# Tuning a nanobody against pyridoxamine 5'-phosphate oxidase

The target is a pyridoxamine 5'-phosphate oxidase from Micrococcales. Its site combines a partly hydrophobic patch of strands with neighboring helices and loops rich in acidic residues. All the structures here are computer models, and every effect on binding is predicted from them rather than measured.

Target sequence: MSSQTHATADQLDTIRSIMKSTRIAMLTTIEASGALHSHPMTVQEADFDGDCWFLASDTADAVQQLQAHPHVNVSYSGSSQWLSLAGTAEVVRDQAKKSELWGSFTDVWFEGGETDPSIVLIHVKADSAQYWESPGKVATLVGVVAAKVTGDEPKTGSSESVTV

Starting nanobody: QVQLVESGGGLVQAGDSLRVSCAGSGFTDGFRLMGWFRQAPGKEREFVASISDNGNIYYADSVRGRFTISRDNAESMMYLQMNSLKPEDTAVYYCAAVPKDDEYPPFGGLKYYWGQGTQVTVSS

Co-folded model of the target and the binder:
Amino acid sequence: MSSQTHATADQLDTIRSIMKSTRIAMLTTIEASGALHSHPMTVQEADFDGDCWFLASDTADAVQQLQAHPHVNVSYSGSSQWLSLAGTAEVVRDQAKKSELWGSFTDVWFEGGETDPSIVLIHVKADSAQYWESPGKVATLVGVVAAKVTGDEPKTGSSESVTV
Amino acid sequence: QVQLVESGGGLVQAGDSLRVSCAGSGFTDGFRLMGWFRQAPGKEREFVASISDNGNIYYADSVRGRFTISRDNAESMMYLQMNSLKPEDTAVYYCAAVPKDDEYPPFGGLKYYWGQGTQVTVSS
């Protein structure tokens, strides 16, 4: 069994490590048609405790979509580690938090500057997380019971689902 | 090809009112967001007010209650009514716009087309 009711300290540390090593995450929202649409977002340096934060113009499709349908996914993809967060998103207007997250990279993409109220925060509360880590380039399996075949555990990458 | 032309700037006394206008051209489907920024000498350009195509209106705290932004949907015109002007409002005021048919920038970003600016001077 590769999942737990709540994340352990070690599991949270793994999630934080994946987030810190990933520059861009994909935020997936539900369109009015029911179709899924993914949007690149800059990963913010944060101590993950079940929440993640993004900056966006409130005119962006992502913001309009998540306000209509708040269930979202956030995915992080690196060369040997991957993270999928399932949760709910909301728009937050908090100047102190926006200033905390604001940096020189955000100046390039948000010409209104940090005082522009049309630039909002997307706050994602993760309900669950699943991650994969490869011990090598060939380890692509997700934790399944295939190991019953040999009596010895095959050497595979790790995959866990956690509730946060 | 998007062009924004400001007008209506001038010299006024503290406490007076002034209205600046922005005429836009070169659009296919209108604007996602239009607004005003200002830049005083020696300072960075700062946000003043904006209005979205859905009618959402945003103000900087320093102008809230004194300035009113409005838009004429039929003519791609935008206005900023500036009341109770203070010497601190002295700046070049820039019209800015995000066309509706532009591709979204990555990262949920926000990129404007800019006008050339109109000078507003408030004397004490």
């Amino acid at each position: 069994m590769s999942s737990q009711t709540h994340a352990t300290a070690d599991q949270l540390d793994t999630i934080r490590s994946i987030m810190k090593s990933t520059r861009i995450a994909m935020l997936t929202t539900i369109e009015a048609s029911g179709a899924l649409h993914s949007h690149p977002m800059t990963v913010q340096e944060a101590d993950f405790d079940g929440d993640c934060w993004f900056l966006a113009s409130d005119t962006a499709d992502a913001v309009q979509q998540l306000q209509a349908h708040p269930h979202v996914n956030v995915s992080y993809s690196g060369s040997s580690q991957w993270l999928s967060l399932a949760g709910t998103a909301e728009v937050v207007r908090d100047q102190a938090k926006k200033s905390e997250l604001w940096g020189s990279f955000t100046d390039v993409w948000f010409e209104g500057g940090e005082t522009d109220p049309s630039i909002v925060l997307i706050h994602v509360k993760a309900d669950s997380a699943q991650y994969w880590e490869s011990p090598g380039k060939v380890a692509t399996l997700v934790g399944v019971v295939a190991a019953k075949v040999t009596g010895d555990e095959p050497k595979t990458g790790s995959s866990e689902s956690v509730t946060v | 090809q998007v062009q924004l032309v400001e007008s209506g700037g001038g010299l006024v006394q503290a406490g007076d009112s002034l209205r600046v206008s922005c005429a836009g051209s070169g659009f296919t489907d209108g604007f996602r967001l239009m607004g005003w920024f200002r830049q005083a000498p020696g300072k960075e350009r700062e946000f003043v007010a904006s209005i979205s195509d859905n009618g959402n209106i945003y103000y900087a705290d320093s102008v809230r209650g004194r300035f009113t932004i409005s838009r004429d949907n039929a003519e791609s015109m935008m206005y900023l009514q500036m009341n109770s002007l203070k010497p601190e409002d002295t700046a070049v005021y820039y019209c800015a716009a995000v066309p509706k048919d532009d591709e979204y920038p990555p990262f949920g970003g926000l990129k404007y087309y800019w006008g050339q600016g109109t000078q507003v001077t408030v004397s004490s």

Numbering is sequential along each chain, with no antibody scheme. I label target residues as such, so unlabelled ones are the nanobody's.

At the start, CDR3 supplies much of the interface. F107 rests against target I24, P40, M41, T42, F105 and W109, the backbones of G108 and L110 form hydrogen bonds across the interface, and K111 pairs with target E111. CDR1 touches target T59, CDR2 reaches target D58, and framework F37 and F47 lean on the target's G112–P117 stretch.

Each mutant is built on and compared with the template, meaning the best design so far.

## Y104K and L110Y

Combining Y104K with L110Y is expected to reduce affinity, so the template stays. Y104 normally hydrogen-bonds to target D61, and L110 fits against target S57 and I119. Tyrosine may be too bulky at 110, but the mutant cannot be placed reliably enough to tell.

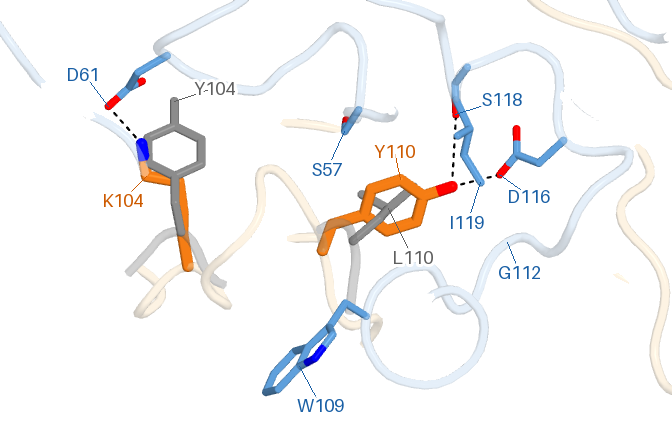
Y104K and L110Y near target S57, D61 and I119, with old side chains gray, new ones orange and target residues blue. Only one of the repeated predictions is pictured each time, with dashes for its possible hydrogen bonds; only those that persist from model to model count as bonds in the text.

## F107Y and Y112F

A large drop in affinity is expected from F107Y with Y112F, and neither is kept. One adds a hydroxyl in mostly hydrophobic surroundings, while the other removes the hydroxyl that bonds to target D116. Either could be costly, though the mutant's binding geometry is uncertain.

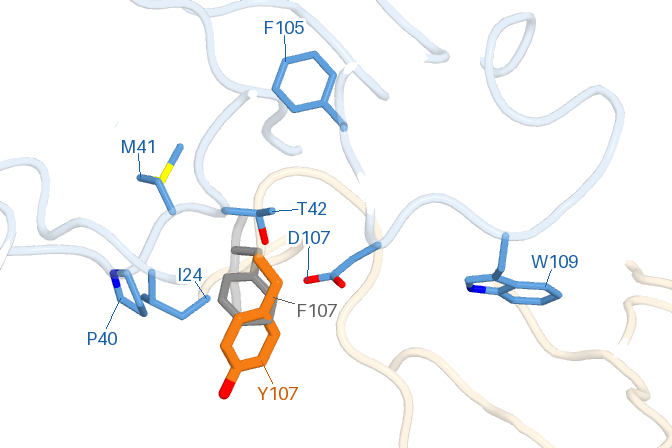
F107Y with target I24, P40, M41 and W109.

## E103R and P106L

E103R and P106L together are expected to enhance affinity, and both enter the template. E103 has no stable partner, whereas R103 makes a salt bridge and a backbone hydrogen bond with target D61. L106 keeps the contact with target W109 and adds target P40, although Y104 loses its hydrogen bond to target D61. Better charge matching and extra nonpolar contact may both contribute.

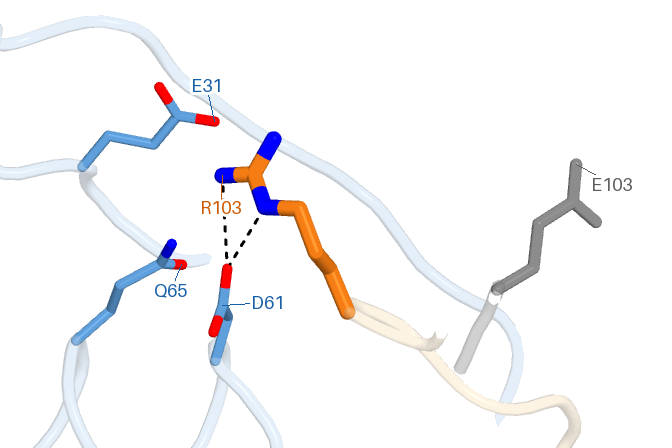
E103R near target E31, D61 and Q65, with the old binder overlaid on the new pose.

## L33R and S52Y

Predicted affinity rises with L33R plus S52Y, so both are carried forward. The old side chains only graze the target. R33 now forms a salt bridge with target D58 and a hydrogen bond with target S118, while Y52 lies against the same aspartate and hydrogen-bonds to it. These longer donors apparently outweigh the loss of Y58's bond to target D58.

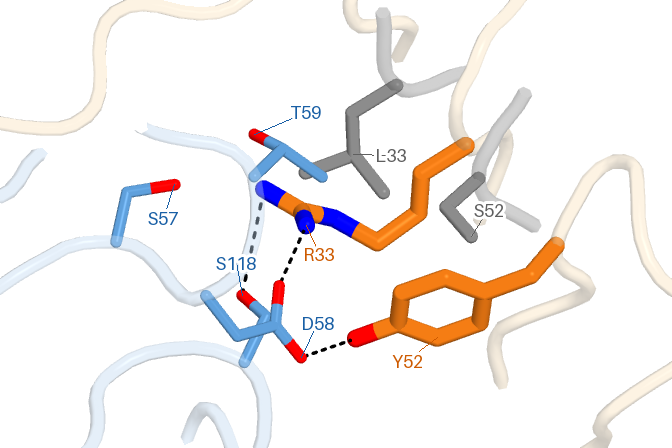
L33R and S52Y beside target D58, T59 and S118.

## R32Y and R33L

This mutant, R32Y with R33L, is expected to reduce affinity sharply, and the template keeps both arginines. R32 touches target T59, and R33 pairs with target D58. No dependable pose emerges, but removing two positive charges beside an acidic loop is a plausible cause.

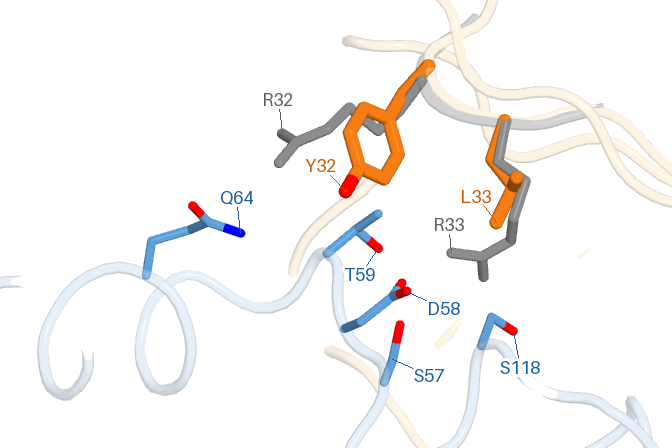
R32Y and R33L overlaid on the earlier design's pose, near target D58, T59 and S118.

## T28S and F31Y

T28S with F31Y is expected to leave affinity about unchanged, and the pair is not adopted. Neither CDR1 position holds a consistent target contact before or after, which fits a neutral result. Elsewhere, K111's salt bridge and Y104's contact with target H37 drop out without an evident net cost.

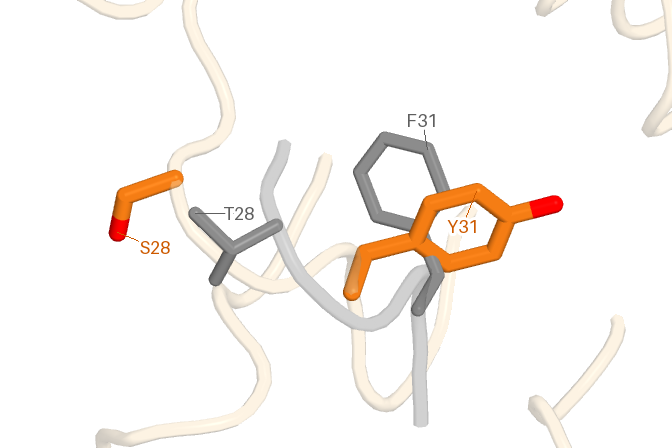
T28S and F31Y, with no target residue near enough to draw.

## G108L and L110V

Pairing G108L with L110V is expected to enhance affinity, and this becomes the template. Position 108 keeps its backbone bond to target S57 and gains a side chain that nestles among target H39, M41, A56 and A62. V110 preserves leucine's contacts, so filling the space at 108 is the likelier source of the gain. CDR1 also benefits: R32 pairs with target D61, and R33 bonds to target S57 and T59.

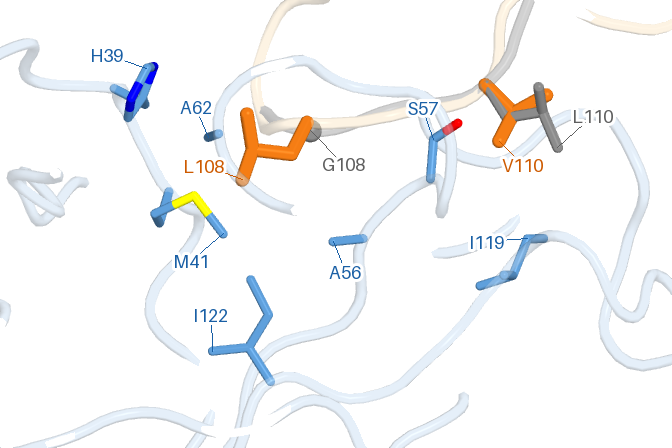
G108L and L110V among target H39, M41, A56, A62 and I119.

## R32Y and L108G

Lower affinity is expected for R32Y with L108G, which are set aside. Y32 still touches target T59 but loses the hydrogen bond to its backbone and the salt bridge to target D61. G108 retains only its backbone bond, emptying the pocket again. Both losses probably matter.

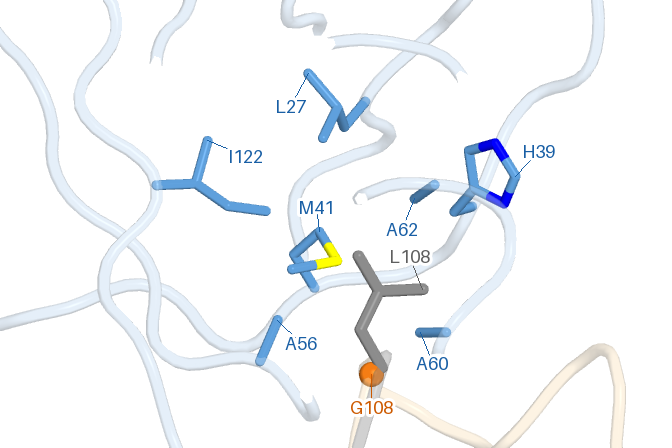
L108G with target H39, M41, A56 and A62.

## R103E and V110L

The reversions R103E and V110L are expected to reduce affinity, so the template stands. Position 110 keeps the same partners, but E103 lets go of target D61 entirely, and R32's salt bridge to that residue disappears too. Repulsion between the two carboxylates is a reasonable explanation.

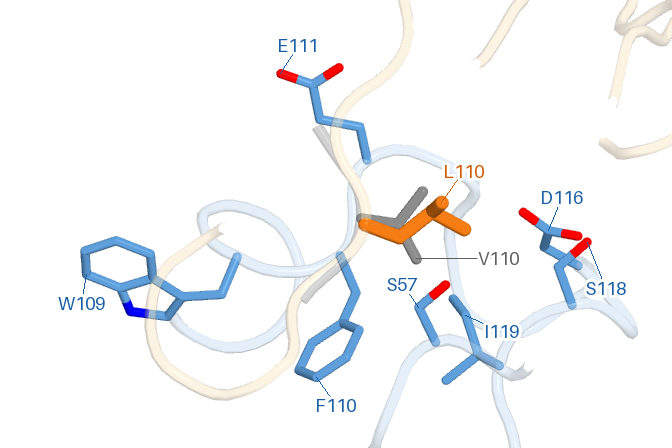
V110L beside target S57, F110 and I119.

## L108M and Y112F

With L108M and Y112F, predicted affinity falls, and neither is retained. Methionine reaches the same residues as leucine. F112 still lies against target E111 and G112 but loses the hydrogen bonds to target E111, D116 and S118. That points toward the missing hydroxyl, although R33 also switches its salt bridge from target D58 to target D116.

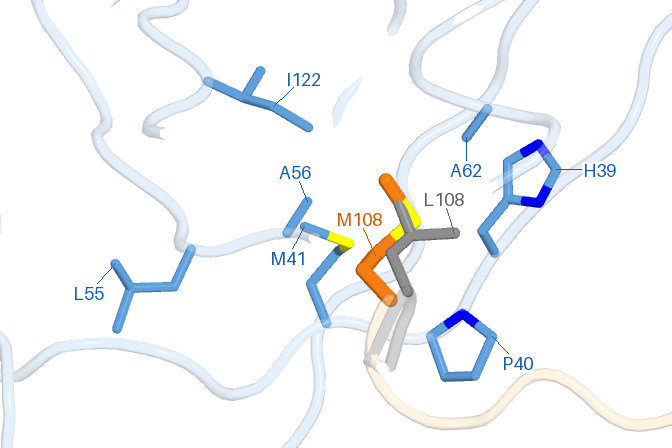
L108M among target H39, M41, A56 and A62.

## Y52P and P105V

Y52P plus P105V is expected to reduce affinity greatly and is discarded. P52 cannot replace tyrosine's hydrogen bond to target D58, and V105 loses proline's contact with target A60. The nanobody shifts, and both CDR1 arginines lose bonds. Adding one proline and removing another may reshape both loops.

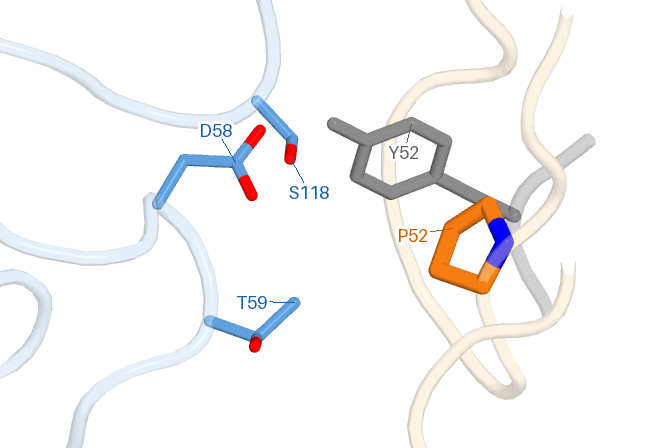
Y52P near target D58, T59 and S118.

## R33L and V110L

Affinity is expected to decline with R33L and V110L, leaving the template as it is. L33 merely touches target T59, replacing arginine's polar network with target S57, D58, T59 and S118. L110 keeps its backbone bonds but loses target I119, and some framework contacts go as well. The lost network seems the larger problem.

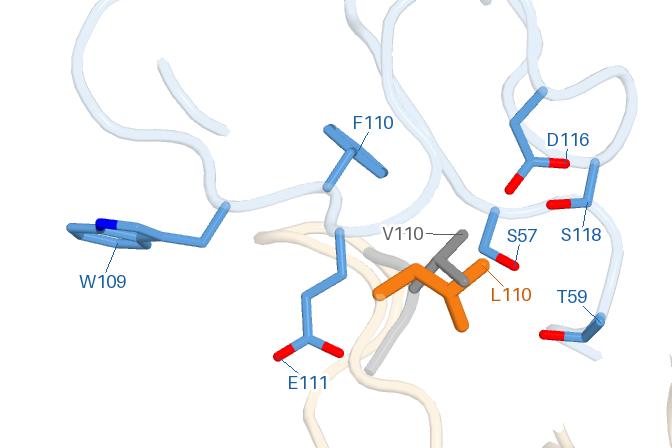
V110L with target S57, W109, F110 and E111.

## R33L and Y58A

Together, R33L and Y58A are expected to reduce affinity severely, so both are dropped. The network at 33 vanishes again, and alanine hardly reaches target P117, where Y58 rests. R103 also separates from target D61, suggesting that weakening CDR1 and CDR2 together unsettles CDR3.

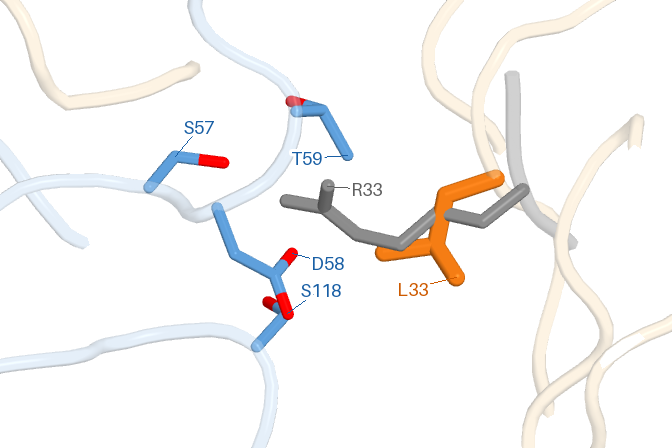
R33L beside target S57, D58, T59 and S118.

## Y104R and F107D

The prediction for Y104R with F107D is reduced affinity, and the template is unchanged. R104 finds no lasting partner in place of tyrosine's contacts with target H39 and D61. D107 leaves the patch around target I24, P40 and M41, probably because burying a carboxylate there is unfavorable. An acidic target evidently doesn't guarantee every arginine a salt bridge.

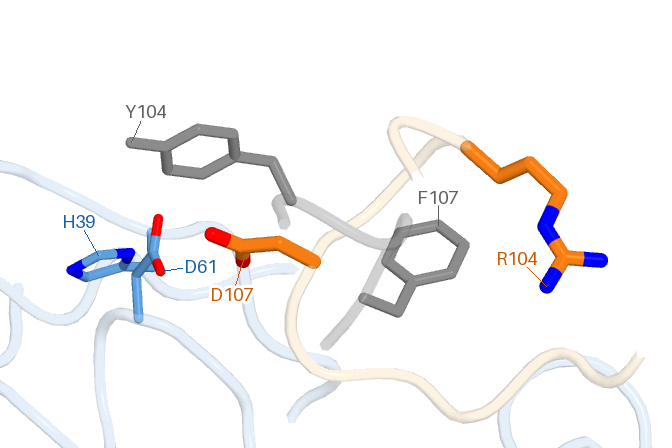
Y104R and F107D near target H39 and D61, with the old binder overlaid on the new pose.

## R103V and G109M

R103V with G109M is expected to reduce affinity and is not kept. V103 preserves the backbone bond and packing with target D61 but cannot form the salt bridge. M109 gains contact with target W109 as L106 loses it. This supports a role for charge at 103, though crowding at 109 could also contribute.

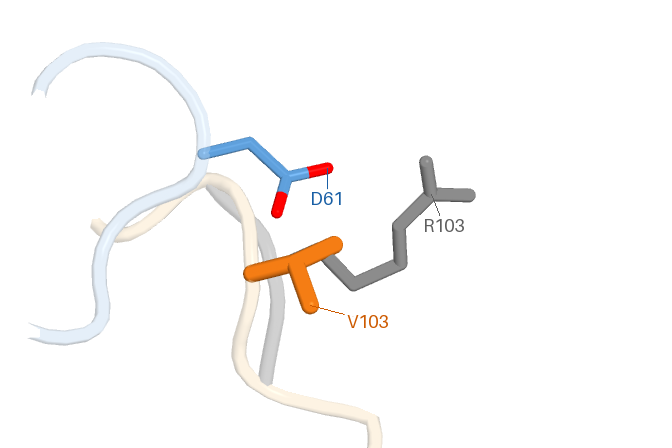
R103V next to target D61.

## G109A and K111M

Much weaker binding is expected from G109A plus K111M, so neither goes forward. Alanine, like glycine, only brushes the target. M111 gives up the salt bridge to target E111, the hydrogen bond to target V108's backbone and the packing against target W109. Losing lysine is the obvious suspect, but the loop may also need glycine's flexibility.

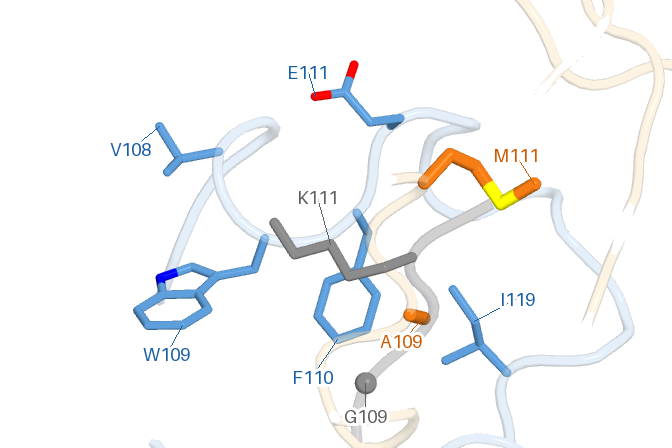
G109A and K111M with target V108, W109 and E111.

## Y58W and F107Y

Y58W and F107Y are expected to reduce affinity, and the template holds. W58 keeps target P117 and adds target R93. Y107 leaves target I24, T42 and W109 and bonds to the backbone of target D61, while R32 and R103 each lose a bond to that aspartate. The hydroxyl may be drawing the ring away from its hydrophobic seat.

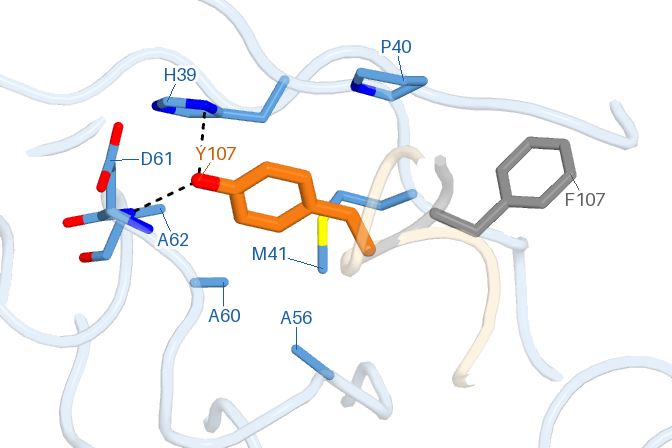
F107Y among target H39, P40, M41 and D61.

## The resulting design

The best design carries L33R, S52Y, E103R, P106L, G108L and L110V. Together they are expected to enhance affinity greatly over the start, and the interface is modelled with confidence.

Final sequence: QVQLVESGGGLVQAGDSLRVSCAGSGFTDGFRRMGWFRQAPGKEREFVASIYDNGNIYYADSVRGRFTISRDNAESMMYLQMNSLKPEDTAVYYCAAVPKDDRYPLFLGVKYYWGQGTQVTVSS

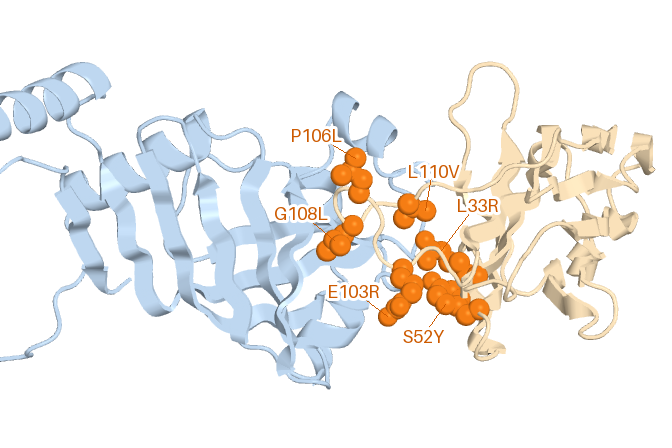
The whole final complex, with the target pale blue, the binder pale orange and side chains changed from the start as orange spheres.

## What this target wants

The predictions favor a hydrophobic CDR3 center surrounded by positive charges and hydrogen-bond donors. Because substitutions come in pairs, the individual preferences are inferences.

In the center, they favor phenylalanine at 107 against target I24, P40 and W109, and leucine at 108 between target H39, M41, A56 and A62. A compact valine suffices at 110, whose backbone bonds to target W109 and E111.

Around it, each favored charge has a specific partner: R33 meets target D58, R32 and R103 meet target D61, and K111 meets target E111. Tyrosines at 52 and 112 add hydrogen bonds to target D58 and D116, respectively, while Y58, Y104, L106 and framework F37 and F47 provide supporting packing.

The models disfavor mutants that neutralize or reverse those charges, add polarity at 107, remove the hydroxyl at 112, put proline at 52 or enlarge G109. Even a phenylalanine-to-tyrosine exchange, or its reverse, deserves care here: the predictions favor the hydroxyl at 112, where it meets an aspartate, and the bare ring at 107, where the surroundings are mostly nonpolar.